# Designing a minibinder for the molybdopterin synthase sulfur carrier subunit

The target is the molybdopterin synthase sulfur carrier subunit from unclassified Euryarchaeota.

Target sequence: MNDAGGVKITLLAFGPLAETLNWKRNELTVPHSTKIDAVLRILEIDEWKSQGLLVAINGLRCGFEAELGQGDELALLPPVSGG

Starting binder sequence: NLMEPEEFLRRLRAYEEELGFTAVLEGGVVKVYREGELVAQAPASKFTEDMLEDIVYFLRVEASQ

In silico complex, binder last:
């Protein structure tokens, strides 16, 4: 039993966030019942919340308090605007 | 990897009915409106496959509210 491993999720980063993180797709193992808000803190991107960050699990928009499950795809979507 | 502006617009417009937006090309910038509000845009320097996919994904997530 790998209790310390928890669940494995796929992360998708978009736009300027992908540039900041230096990846578009990544994987992360988090404890069971981990909320999206905690993942944002792990990635050190929680300040993007005040900039209009949207999040989605498996393509469906959700709140930052939503819990992640095994195999979930978490999309991190900052507002799309060009200069 | 840059698309011609008309091709980028054409590919994006293919999703208009499904996702409920209007895309236009103005001054080298593709602008996306939903119910009269500007919700996304891309300058010509960003007319790439990656940007197209990002905009479409964003619009799908926004529509799923």
């Amino acid at each position: 039993m790998n209790d310390a491993g928890g669940v494995k999720i796929t992360l998708l980063a978009f736009g300027p966030l992908a540039e900041t993180l230096n990846w578009k797709r990544n994987e992360l193992t988090v404890p069971h019942s981990t909320k999206i808000d905690a993942v944002l803190r792990i990635l050190e991107i929680d300040e993007w919340k005040s900039q209009g960050l949207l999040v989605a699990i498996n393509g469906l928009r959700c709140g930052f308090e939503a819990e992640l499950g095994q195999g979930d795809e978490l999309a991190l979507l900052p507002p799309v605007s060009g200069g | 990897n840059l698309m011609e502006p008309e091709e980028f617009l054409r590919r994006l417009r293919a999703y208009e009915e499904e996702l409920g937006f209007t895309a236009v090309l103005e001054g080298g910038v593709v602008k996306v409106y939903r119910e009269g509000e500007l919700v996304a845009q891309a300058p010509a320097s960003k007319f790439t496959e990656d940007m197209l996919e990002d905009i479409v994904y964003f619009l799908r997530v926004e529509a799923s509210q």

All structures and binding outcomes here are computational predictions, not assay results.

## The middle of the binder's second helix

How is binding affected by D54Y? It is predicted to improve greatly. The starting design has no reliable bound pose. Now the binder's Y54 rests against target F14, G15, P16, L77, P78 and V80, and hydrogen bonds to the backbone of P78 and P79. Tyrosine probably suits this largely nonpolar patch because it pairs a broad ring with a hydroxyl, whereas aspartate brings a charge that is costly to bury. This variant becomes the current lead.

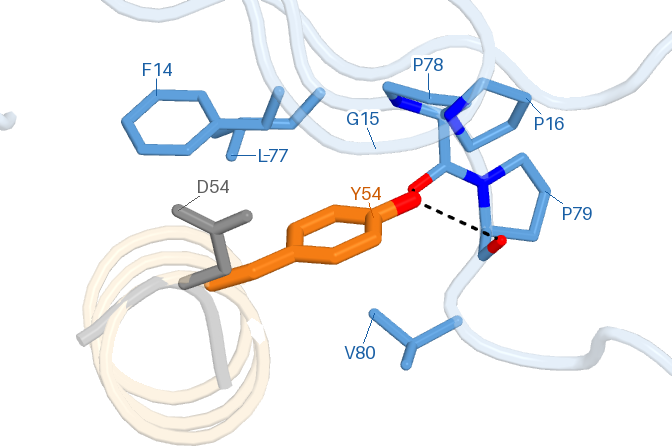
D54Y beside target F14, P16, P78, P79 and V80, with the old side chain gray, the new one orange and target residues blue. In every panel, a dashed line is a polar contact in that particular model; the description keeps to bonds found in a majority of the models.

Does binding rise after F58Y? Yes, predicted binding rises. The binder's F58 already lies against target L54, L77, P79 and V80. Y58 keeps these neighbours and adds P78, so the slightly longer side chain may fit the surface better. F58Y is carried forward.

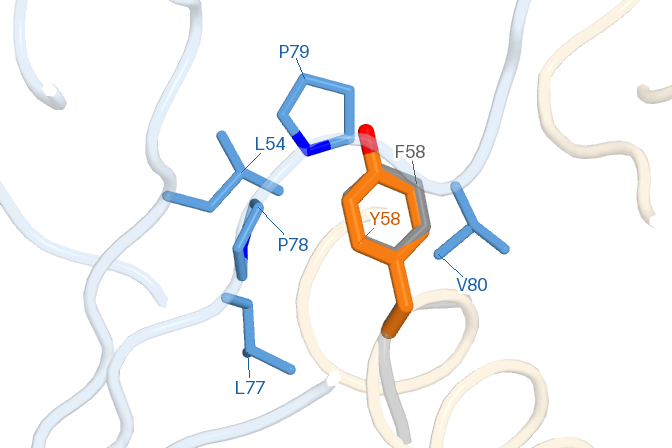
F58Y with target L54, L77, P78, P79 and V80.

## Around the target's tail

Is the K46E variant a worse binder than the current lead? No, it is expected to bind about equally well. In a binder loop, K46 makes no lasting contact, and E46 only grazes target G82 and G83. Charge seems to matter little here, and K46 stays.

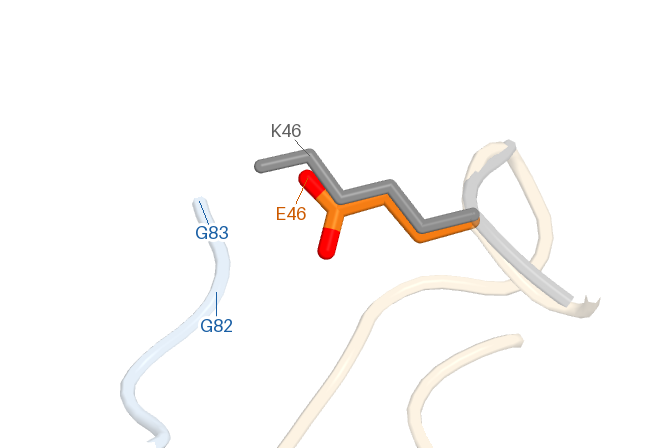
K46E near target G82 and G83.

What does L38M+I55V do to the bound state? Its modelled stability is essentially unchanged. Neither leucine nor methionine at binder position 38 engages the target. Shortening I55 to valine loosens its contact with target V80, with no clear net cost for the pair. Neither substitution is kept.

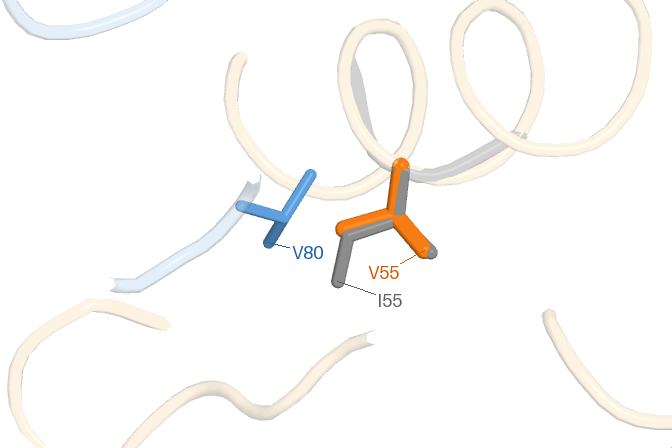
I55V beside target V80.

## The later turns of the second helix

Would the V61D variant keep, gain or lose binding? It is likely to lose a great deal. The binder's V61 nestles against target A56, R61 and L77, and with aspartate no dependable pose emerges. The nearby arginine might look like a charge partner, but the site apparently needs nonpolar packing. V61 stays.

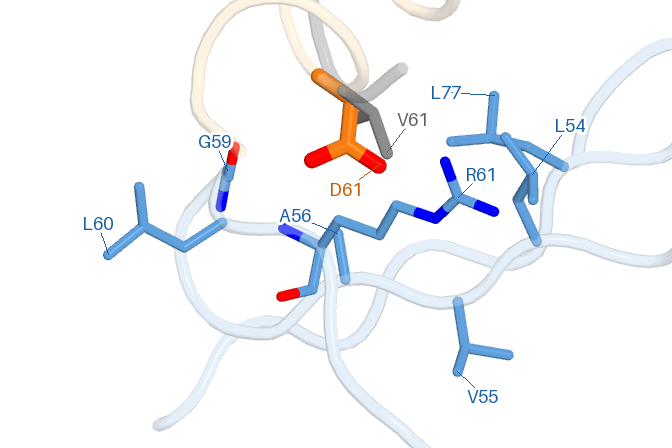
V61D overlaid on the earlier pose, near target A56, R61 and L77.

Is it correct that Y58K+S64D outperforms the current lead? No, it is predicted to do far worse, and no convincing pose remains. Lysine replaces the ring that covers target L54 and L77 through V80. Aspartate replaces a serine that touches target L60 and hydrogen bonds to the backbone of target R61. Either new charge could be responsible, and both are dropped.

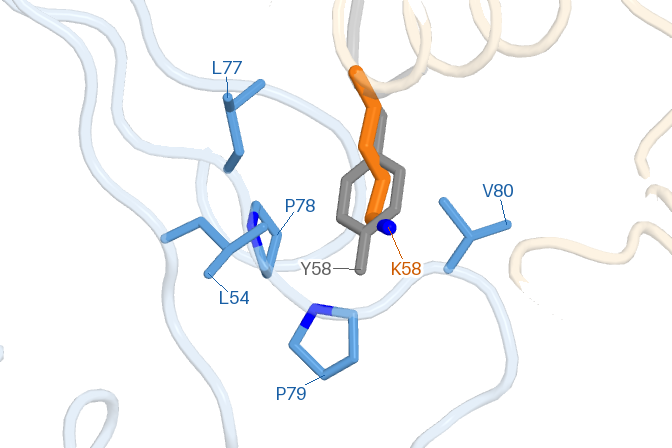
Y58K with target L54, L77, P78, P79 and V80.

How does V29Y+E62I affect binding? Favorably, in the model. On the binder's second strand, V29 has no steady partner, while Y29 just reaches target G83. I62 brushes target L54 and R61, as E62 does. Elsewhere, binder Q65 gains a hydrogen bond to the backbone of target R61, and Y58 loses its contact with target P78. A small shift in the pose may help, but neither substitution can be credited alone. Both enter the current lead.

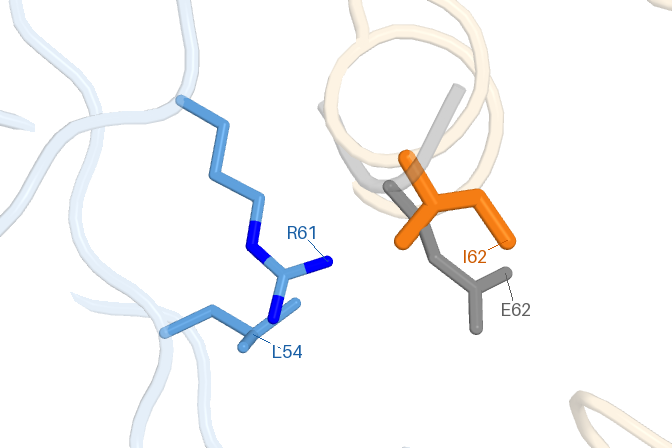
E62I beside target L54 and R61.

## The binder's loops and first helix

Does binding increase with G27D+T48N? No, the prediction stays flat. Both binder loop positions lack steady target contacts before and after. Binder E53 now touches target F14, and binder Y57 hydrogen bonds to target E73, yet these additions bring no clear benefit. The current lead stands.

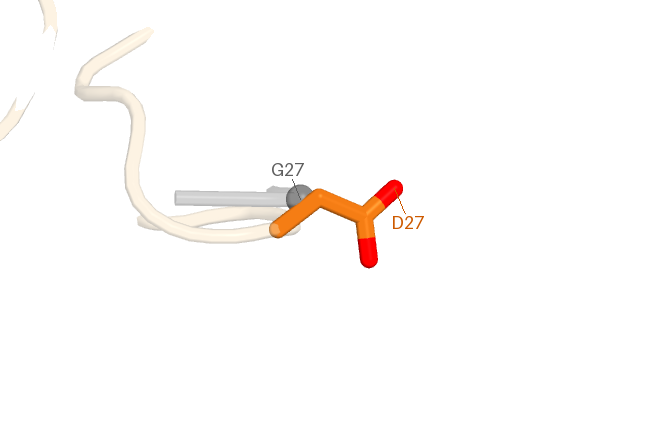
G27D, with no target residue close enough to draw.

Does A14E make a poorer binder than the current lead? No, computed binding is similar. Position 14 in the binder's first helix does not engage the target with either side chain, and the Y57 bond to target E73 appears again. A14E is set aside.

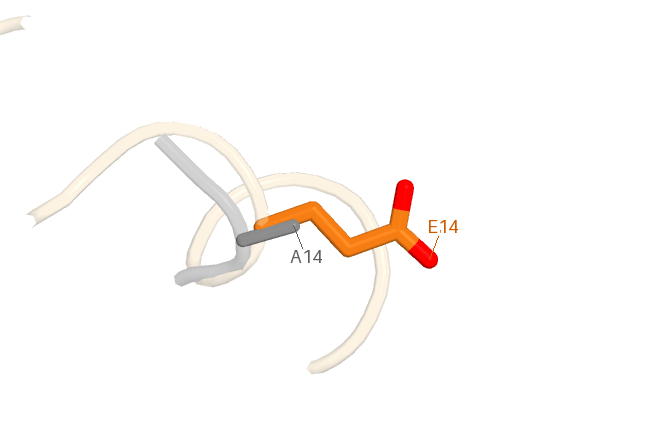
A14E, with no target residue nearby to show.

How does the bound state respond to G27D+S45A? It is predicted to be about as stable as before. Neither loop position holds on to the target in either form, though binder Y57 again bonds to target E73. The pair is not adopted.

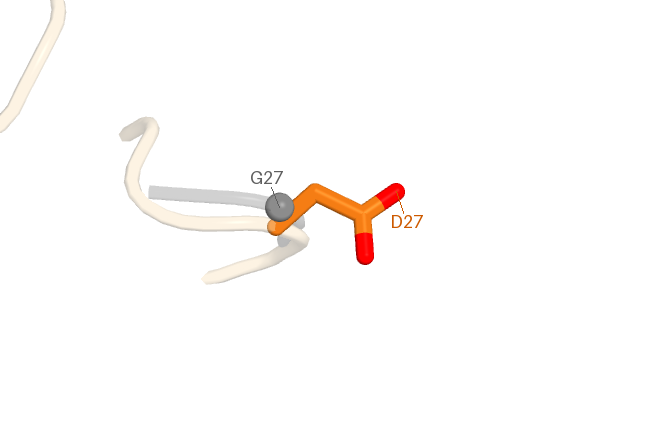
G27D, without any target residue in drawing range.

Is S45A alone expected to keep, gain or lose binding? It is likely to keep it. The serine hydroxyl has no steady target partner, so removing it presumably costs little. The same Y57 bond forms, and the current lead is unchanged.

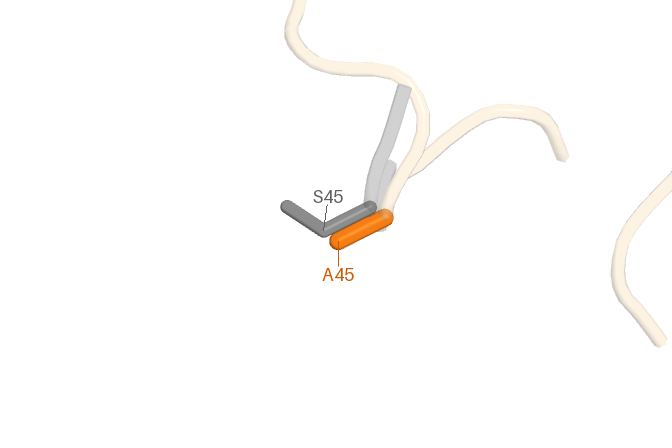
S45A, with no target residue near enough to appear.

## Along the second helix and third strand

Is it fair to say that D50E+Y54M beats the current lead? No, predicted binding falls sharply, leaving no reliable pose. The binder's D50 forms a salt bridge with target K24, and glutamate keeps the charge but lengthens the reach. Methionine lacks both the ring and the hydroxyl that Y54 presents to the target. That seems the larger loss, although this pair cannot prove it. Both are discarded.

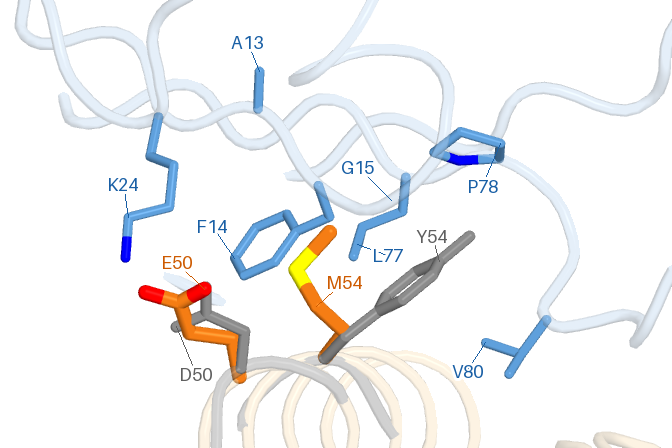
D50E+Y54M overlaid on the earlier pose, near target F14, K24, L77, P78 and V80.

What effect does A42V have on binding? A negative one, according to the prediction. On the binder's third strand, A42 grazes target G82, whereas V42 grazes V80. The Y57 bond to target E73 also appears. These light contacts do not explain the decline, though a branched side chain might crowd the target's tail. A42 stays.

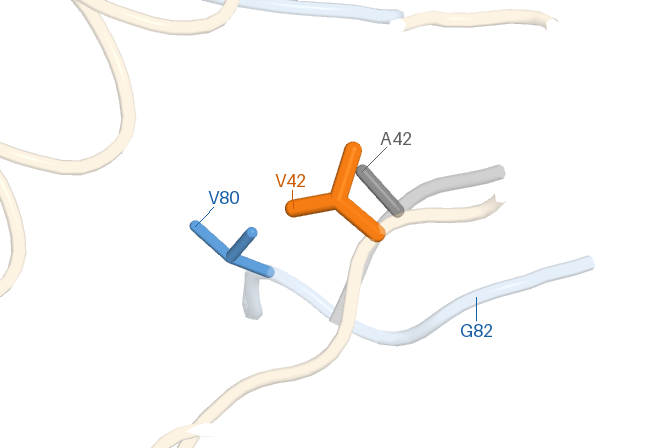
A42V near target V80 and G82.

Does binding go up after I62P? No, it is predicted to drop steeply. The binder's I62 only skims target L54 and R61, yet with proline the model finds no trustworthy pose. Proline lacks a backbone amide hydrogen and probably distorts the helix beside binder V61. I62 is retained.

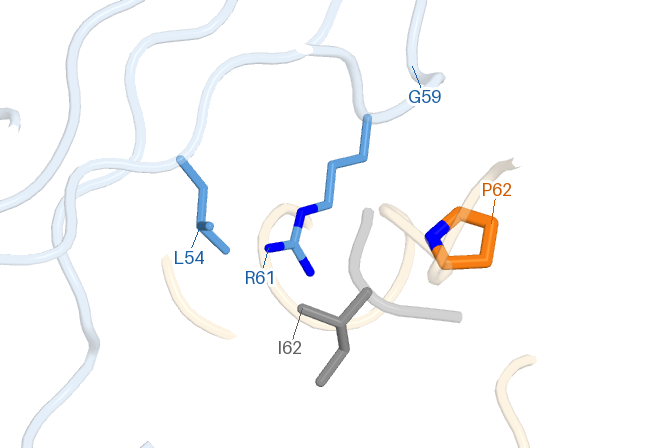
I62P with target L54, G59 and R61.

Is D50T+V61A a worse binder than the current lead? Yes, it is expected to bind less well. Threonine trades the salt bridge with target K24 for a faint touch. Alanine only brushes target A56, G59, R61 and L77, where valine packs against all but G59. Either loss could matter, and the returning Y57 bond to target E73 does not compensate. Neither substitution is kept.

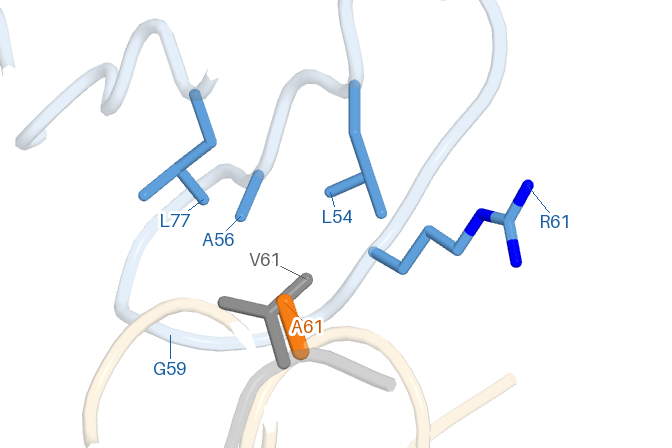
V61A with target A56, G59, R61 and L77.

## The loop before the second helix and the helix face

How would you describe the impact of T48N alone on the bound state? It is essentially unaltered in the model. Neither side chain engages the target. Binder E53 meets target F14 and Y57 bonds to target E73, just as with G27D+T48N, again without clear gain. T48 stays.

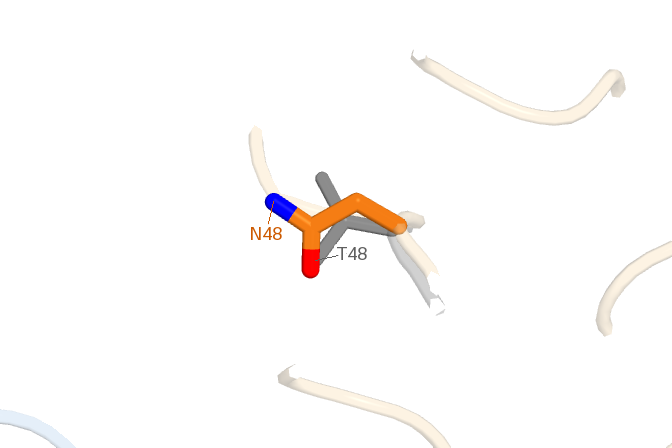
T48N, with no target residue close enough to show.

Should Y54E keep, gain or lose binding? It is likely to lose heavily. Glutamate still touches target F14 and hydrogen bonds to the backbone of G15, but tyrosine's contacts with P16 and L77 through V80 disappear. Binder I55 also lets go of target V80, while Y57 bonds to E73. As with the original aspartate, an acid seems a poor replacement for the ring. Y54 stays.

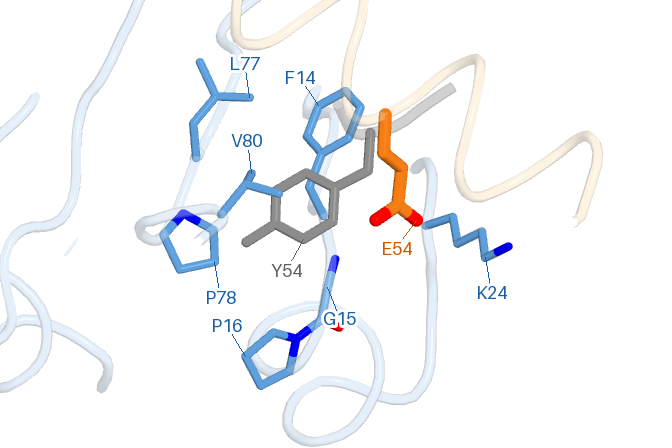
Y54E with target F14, G15, P16, L77, P78 and V80.

## What this target wants from a binder

The best design carries V29Y+D54Y+F58Y+E62I. It has a confidently modelled interface and is predicted to bind far better than the start.

Final binder sequence: NLMEPEEFLRRLRAYEEELGFTAVLEGGYVKVYREGELVAQAPASKFTEDMLEYIVYYLRVIASQ

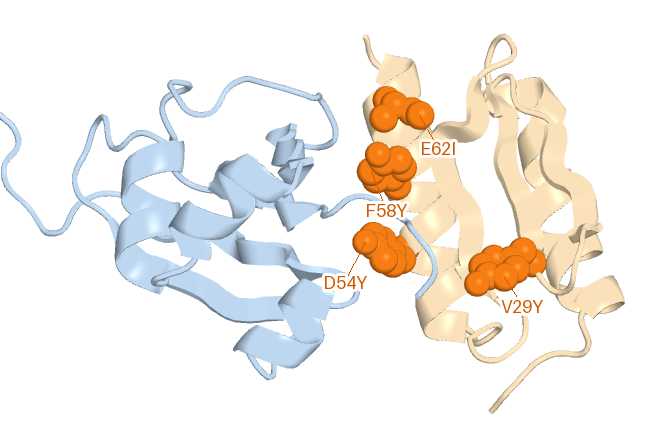
The final complex, with the target pale blue, the binder pale orange and side chains that differ from the start as orange spheres.

The predictions favor an aromatic and aliphatic face on the binder's second helix. Tyrosine at 54 is central, covering the target from F14 to P16 and around P78 while bonding to its backbone. Tyrosine outperforms phenylalanine at 58, and nonpolar valine suits 61. Binder I55 rests on target V80, and Y57 covers target L12, F14, A75 and L77.

At the edges, the favored design pairs binder D50 with target K24 and bonds S64 and Q65 to the backbone of target R61. Binder A40 and Q41 meet the target's tail, with Q41 forming backbone hydrogen bonds to V80 and G82. Y29 and I62 are supported only as a pair.

The predictions argue against acids at binder positions 54 and 61, proline at 62 and valine at 42. Y58K+S64D, D50E+Y54M and D50T+V61A are disfavored as pairs. The substitutions tried at 14, 27, 38, 45, 46 and 48 change little, and the bond from binder Y57 to target E73 accompanies both neutral and poorer variants. What the predictions reward most is an intact helix presenting tyrosines and nonpolar side chains to the surface around target L77.